Researcher: The target is a DUF192 domain-containing protein from a Candidatus Aenigmatarchaeota archaeon: MKNTTVTVHGRTLRVRAVFNILSQMRGMMFRSWRDVGDGMLFVFPREARWGVEMPFCVPMDLVFVDRNGIVVDVQEATPWKLNPLTWKIYKPCAACAYVLELRPGLGKLFKRGSKARLNL

The starting design is a 67-residue minibinder: MRRERERLLRRLRRLAAEARRLNGDAAEIFDELFDVFEKGNPDIREMVVRAAEIVVRRLREARRERR

The two are predicted to dock like this:
Amino acid sequence: MKNTTVTVHGRTLRVRAVFNILSQMRGMMFRSWRDVGDGMLFVFPREARWGVEMPFCVPMDLVFVDRNGIVVDVQEATPWKLNPLTWKIYKPCAACAYVLELRPGLGKLFKRGSKARLNL
Amino acid sequence: MRRERERLLRRLRRLAAEARRLNGDAAEIFDELFDVFEKGNPDIREMVVRAAEIVVRRLREARRERR
Repeated sequence: MKNTTVTVHGRTLRVRAVFNILSQMRGMMFRSWRDVGDGMLFVFPREARWGVEMPFCVPMDLVFVDRNGIVVDVQEATPWKLNPLTWKIYKPCAACAYVLELRPGLGKLFKRGSKARLNL
Repeated sequence: MRRERERLLRRLRRLAAEARRLNGDAAEIFDELFDVFEKGNPDIREMVVRAAEIVVRRLREARRERR
């Protein structure tokens, strides 16, 4: 993992960037925000409609960003509960190359079409 | 009840073995999943197995893309 920043509309967030598939599948599973700061930045090997699943995670905001740094979708996500009907897959409405998993509320800094500067 | 726990545990062990074969670093994720399985109630155990299935599915997909 690599600590870095994301800037949008003049605001800077501290995030942990994860590049490999195992770190990405782990994500926020069995973690708390105390361990990761403002959030995690997922760097995918290609553009696709990557789904986010929430087993053993915490509540979060999801920001999906394309390869040009443009926000394509923003969603609020909740972890799985014991009822299997809550085991939702959160897919973006368009292809993305990056996903931000953020503390609840921070997704409000992002809107579709916003340019996010990812310091990779 | 004991039969179901044993069936789920066997499934979890098979998934862990496949995950390790696909990517040796998968052991850490599965150590945590086994711990939650051991301490969990029946509903938690089903969640663990489903999470393990997701991990293996994603590793299989990654392997096919690398060739």

How does it sit?

Modeller: Every structure and binding outcome here is a prediction, with no measurement behind it. On binder helix 2, L33 and V36 cover target F30 and F56. On helix 3, M47 nestles among target F56, W80, L82 and W87, while V55, R58 and L59 meet target M25. Binder E32, R57 and E65 form salt bridges with target R26, E53 and R46, respectively.

Researcher: Estimate whether D25E, E32K, M47E and I54A together improve, impair or maintain binding.

Modeller: They likely impair it, and no reliable pose emerges. Binder E47 brings charge to a hydrophobic cluster, K32 reverses the charge facing target R26, and A54 shortens a side chain that met target E53 and W80. Any of these could contribute.

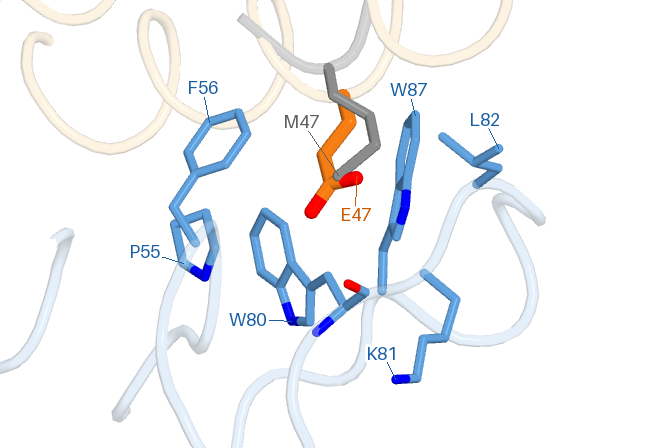
Binder M47E near target F56, W80, L82 and W87, with the old side chain gray, the new one orange and target residues blue. Here and below, any dashes link polar atoms that lie close in one sampled model; the text goes by what most predictions agree on, which may be fewer bonds.

Researcher: Identify the impact of R50F, R57K, R58Y and L59Y on binding strength.

Modeller: Predicted strength decreases, and the binder's placement is uncertain. Three new rings on helix 3 may fit poorly where the old side chains met target W80, W87, M25 and L22.

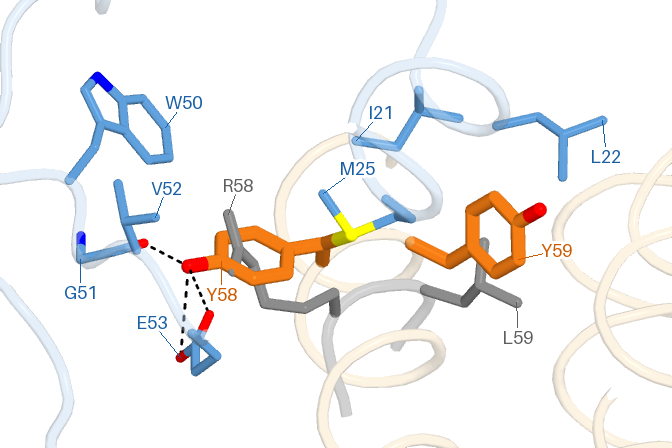
Binder R58Y and L59Y near target I21, L22 and M25.

Researcher: Would I29A, I54Q and R58D hurt how the binder sticks?

Modeller: Yes, they are predicted to hurt. There is no dependable pose, but polar Q54 and short, acidic D58 may weaken the binder's packing against target W80 and M25.

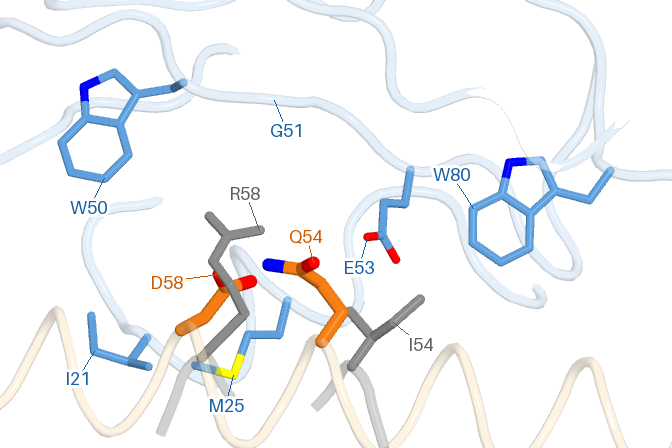
Binder R58D and I54Q near target M25, E53 and W80.

Researcher: How do D25E, A27D and V36Q alter recognition of the target?

Modeller: Predicted recognition is about unchanged, so the parent sequence stays. Of these helix 2 residues, only V36 made substantial contact, with target F30 and F56. The new pose is unresolved, so glutamine's fit is unknown.

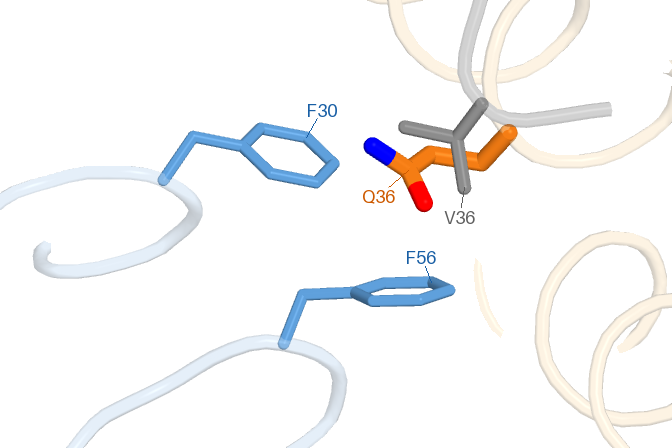
Binder V36Q beside target F30 and F56.

Researcher: True or false: E32Y, L33A, A62L and R66L strengthen binding.

Modeller: False; predicted binding weakens, with no clear pose. The binder gives up the acid that paired with target R26 and the leucine that covered target F30 and F56. Either loss might matter.

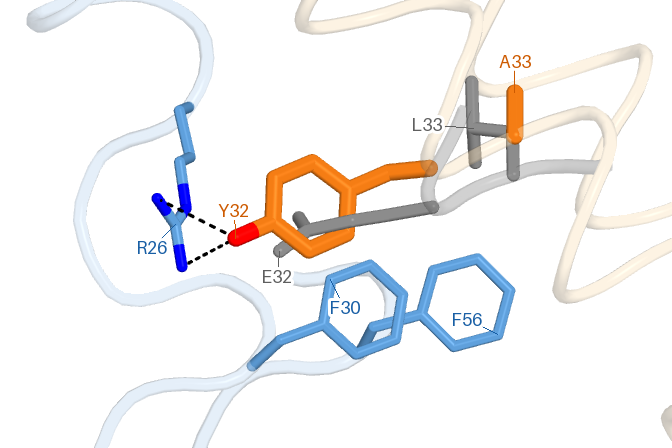
Binder E32Y and L33A near target R26, F30 and F56.

Researcher: Tell me what E65Y does to affinity.

Modeller: It leaves predicted affinity about unchanged and is not kept. Near the end of helix 3, tyrosine replaces the salt bridge to target R46 with a hydrogen bond and packing, apparently an even trade.

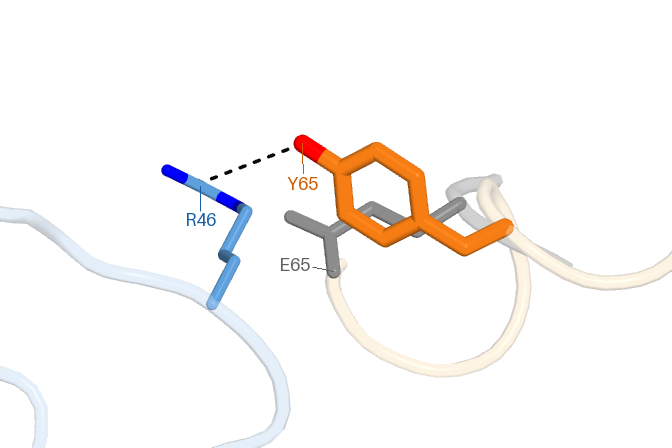
Binder E65Y beside target R46.

Researcher: Estimate the effect of A26F, D43K, E46A and V48W.

Modeller: They likely impair binding, and the pose is uncertain. Binder A26 grazed target L22 and binder V48 rested against target F56, so large rings there may crowd the interface.

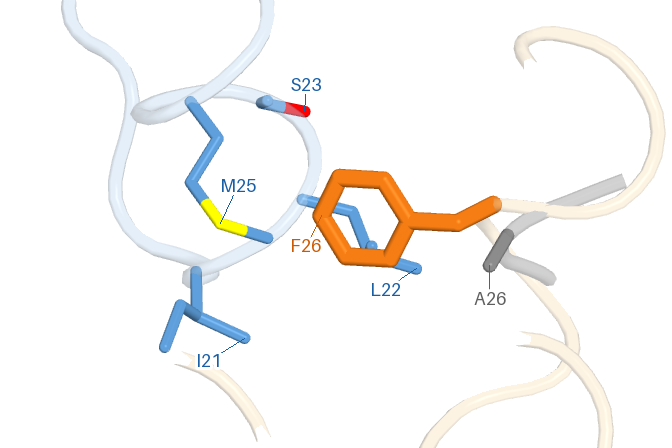
Binder A26F, laid onto the earlier design's pose, near target I21, L22 and M25.

Researcher: What is the impact of L33S on binding strength?

Modeller: Computed strength decreases, and no convincing pose remains. Small, polar serine probably cannot cover target F30 and F56 as leucine did. This single substitution shows that binder position 33 matters in its own right.

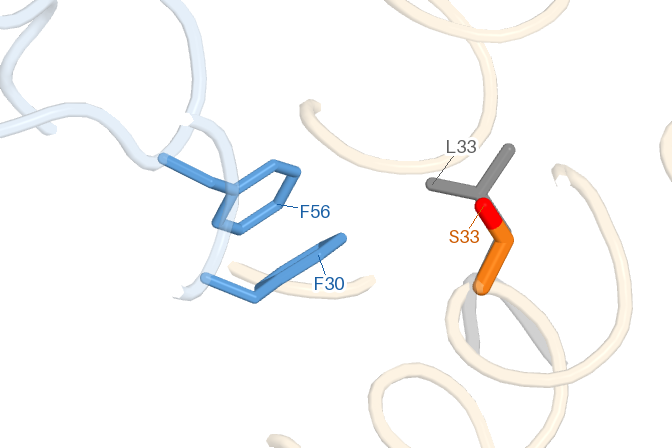
Binder L33S beside target F30 and F56.

Researcher: Would V36Y and V55L hurt binding?

Modeller: No, there is likely no real effect, and neither is kept. Binder Y36 still meets target F30 and F56, and binder L55 still meets target M25. The extra bulk finds them no new partners.

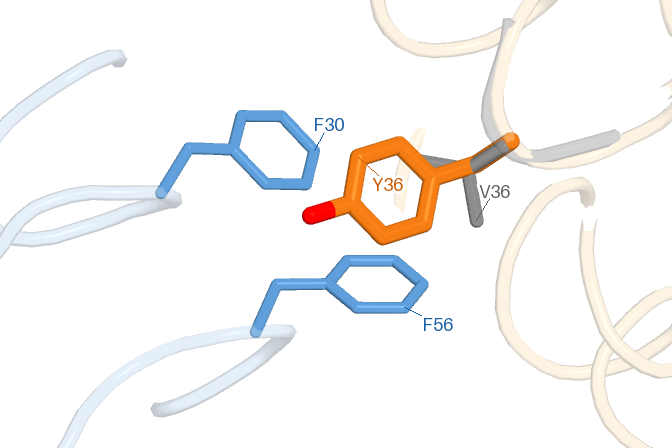
Binder V36Y beside target F30 and F56.

Researcher: How do N23D, I29L, E32K and L33F alter recognition?

Modeller: Predicted recognition improves greatly, making this the parent sequence. Binder F33 reaches target M29 as well as F30 and F56. Binder L29 settles against target R26 and F30, where isoleucine made only glancing contacts, and the loop's D23 still touches target L22. Binder K32 loses the salt bridge and lies against the similarly charged target R26. Better hydrophobic packing may outweigh that repulsion, but this step isolates no substitution.

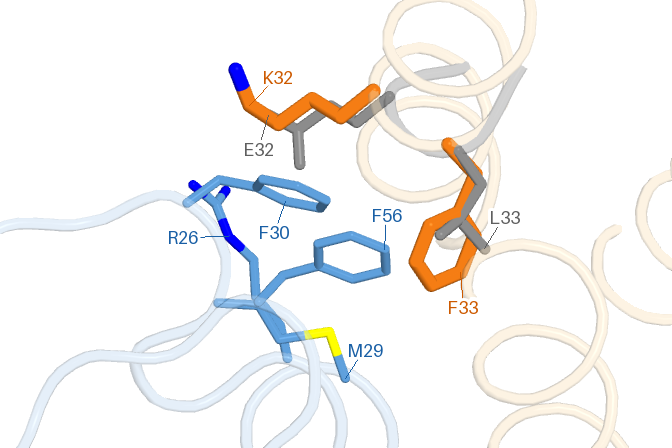
Binder L33F and E32K near target R26, M29, F30 and F56.

Researcher: True or false: binder E46R strengthens binding.

Modeller: True, predicted binding improves, and it is carried forward. The helix 3 glutamate had no stable contact and arginine only brushes target W87, so the contacts do not explain the gain.

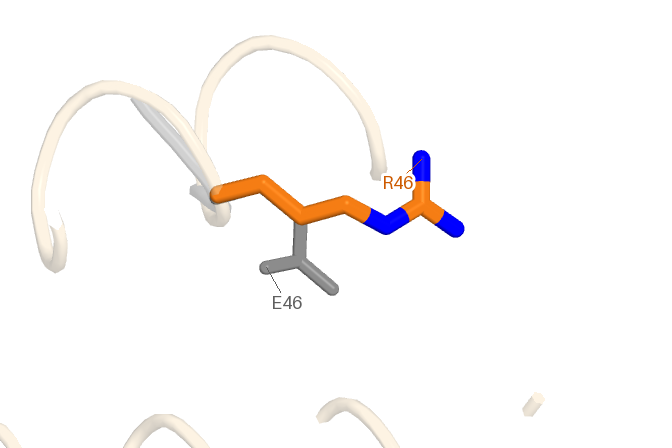
Binder E46R, with no target residue close enough to draw.

Researcher: Tell me what R58Y alone does to affinity.

Modeller: It lowers predicted affinity. Tyrosine keeps arginine's contact with target M25, and binder E28 even gains a salt bridge to target R26, so the cause is unclear.

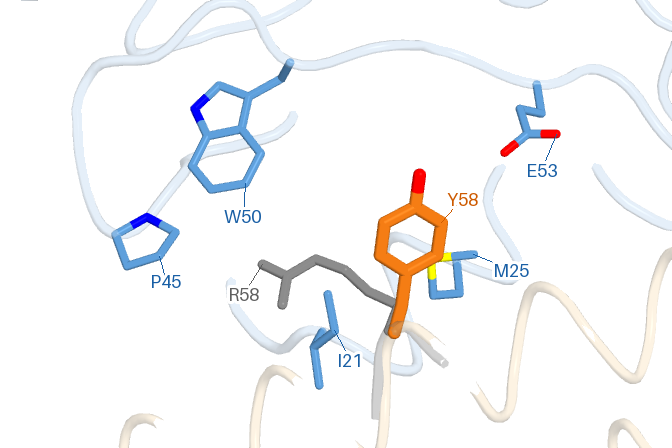
Binder R58Y near target I21, M25, W50 and E53.

Researcher: Estimate whether G24P, D43G and M47I improve, impair or maintain binding.

Modeller: They likely improve it, and all three are kept. Binder I47 retains target F56, L82 and W87 but loses W80 and K81 here, while binder G43 now only skims target L82. Binder P24 makes no stable contact, though proline may steady the start of helix 2. Their contributions cannot be separated.

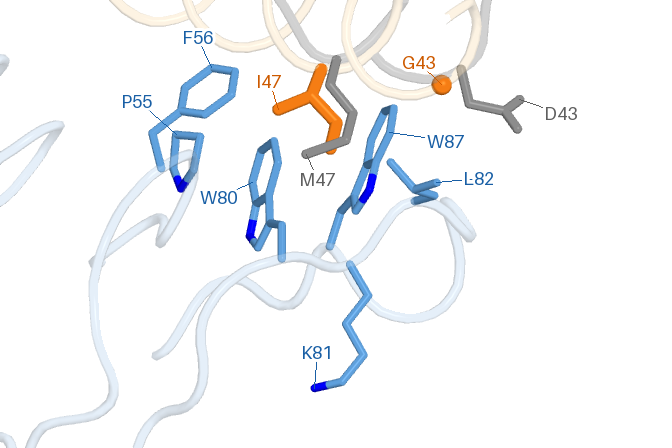
Binder M47I and D43G near target F56, W80, L82 and W87.

Researcher: Identify the impact of V48A.

Modeller: Predicted binding strength increases, and it joins the parent sequence. Alanine on helix 3 still touches target F56. Meanwhile, binder F33 regains contact with that ring, and binder L29 with target R26 and F30. The smaller side chain may let helix 2 sit closer.

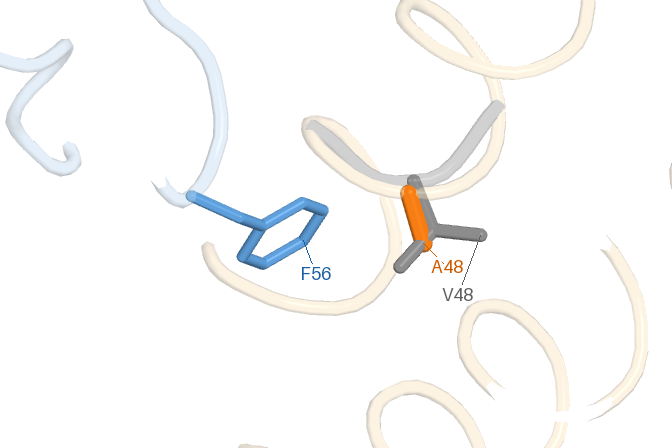
Binder V48A beside target F56.

Researcher: Would E65A hurt how the binder sticks?

Modeller: No, little effect is expected, and the parent sequence stays. Alanine gives up the salt bridge to target R46, suggesting that this pairing contributes little.

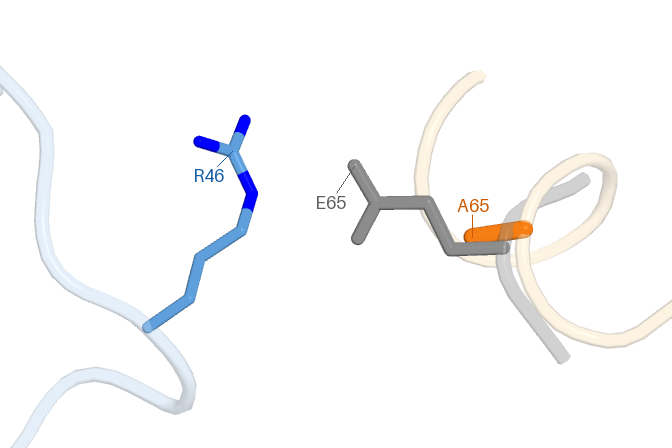
Binder E65A beside target R46.

Researcher: How does L29K alter recognition?

Modeller: Modelled recognition worsens sharply. Binder K29 picks up target L22 but loses F30 and puts positive charge beside target R26. Binder A26 and K32 also lose their contacts with target L22 and R26, respectively. Repulsion and lost hydrophobic packing probably combine.

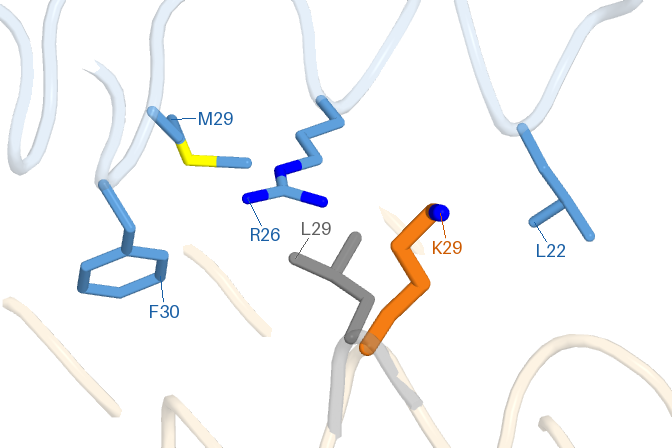
Binder L29K near target L22, R26, M29 and F30.

Researcher: True or false: M1S and I54L strengthen binding.

Modeller: True, predicted binding improves, and both are kept. Binder L54 meets target E53 and W80 as isoleucine did, and binder R58 gains target I21. The binder's first residue has no stable contact either way, so leucine's shape is a plausible but unproven cause.

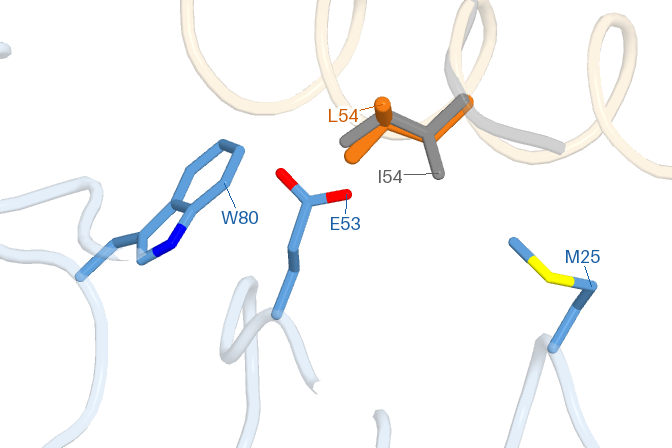
Binder I54L near target M25, E53 and W80.

Researcher: Which design comes out best?

Modeller: That last one, predicted to bind far better than the start and with a confidently modelled interface: SRRERERLLRRLRRLAAEARRLDPDAAELFDKFFDVFEKGNPGIRRIAVRAAELVVRRLREARRERR

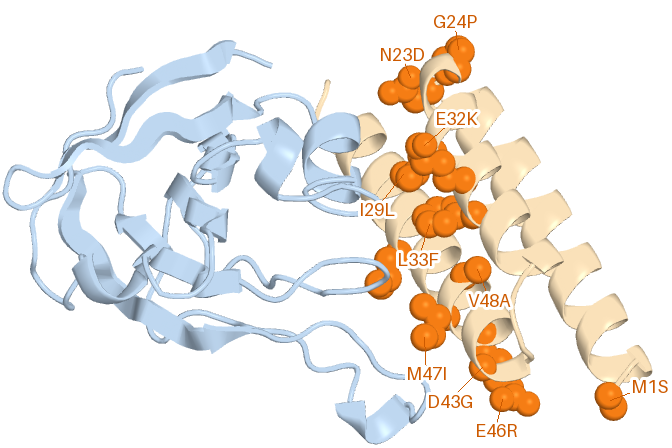
The final complex, with the target pale blue, the binder pale orange and side chains that differ from the start as orange spheres.

Researcher: What does this target want from a binder?

Modeller: The predictions favor hydrophobic cover over target F30, F56, W80, L82 and W87. On binder helix 2, that means leucine at 29 and phenylalanine at 33. On helix 3, it means aliphatic side chains at 47 and 54, with a small alanine at 48. Of those choices, only the alanine was introduced alone. Arginine is favored at binder 46, and over tyrosine at binder 58, which faces target I21 and M25.

Binder 65, and probably 36, tolerate change. The predictions disfavor a small polar residue at binder 33 and especially lysine at 29, while combined substitutions more tentatively warn against an acid at 47 or a bulky ring at 48.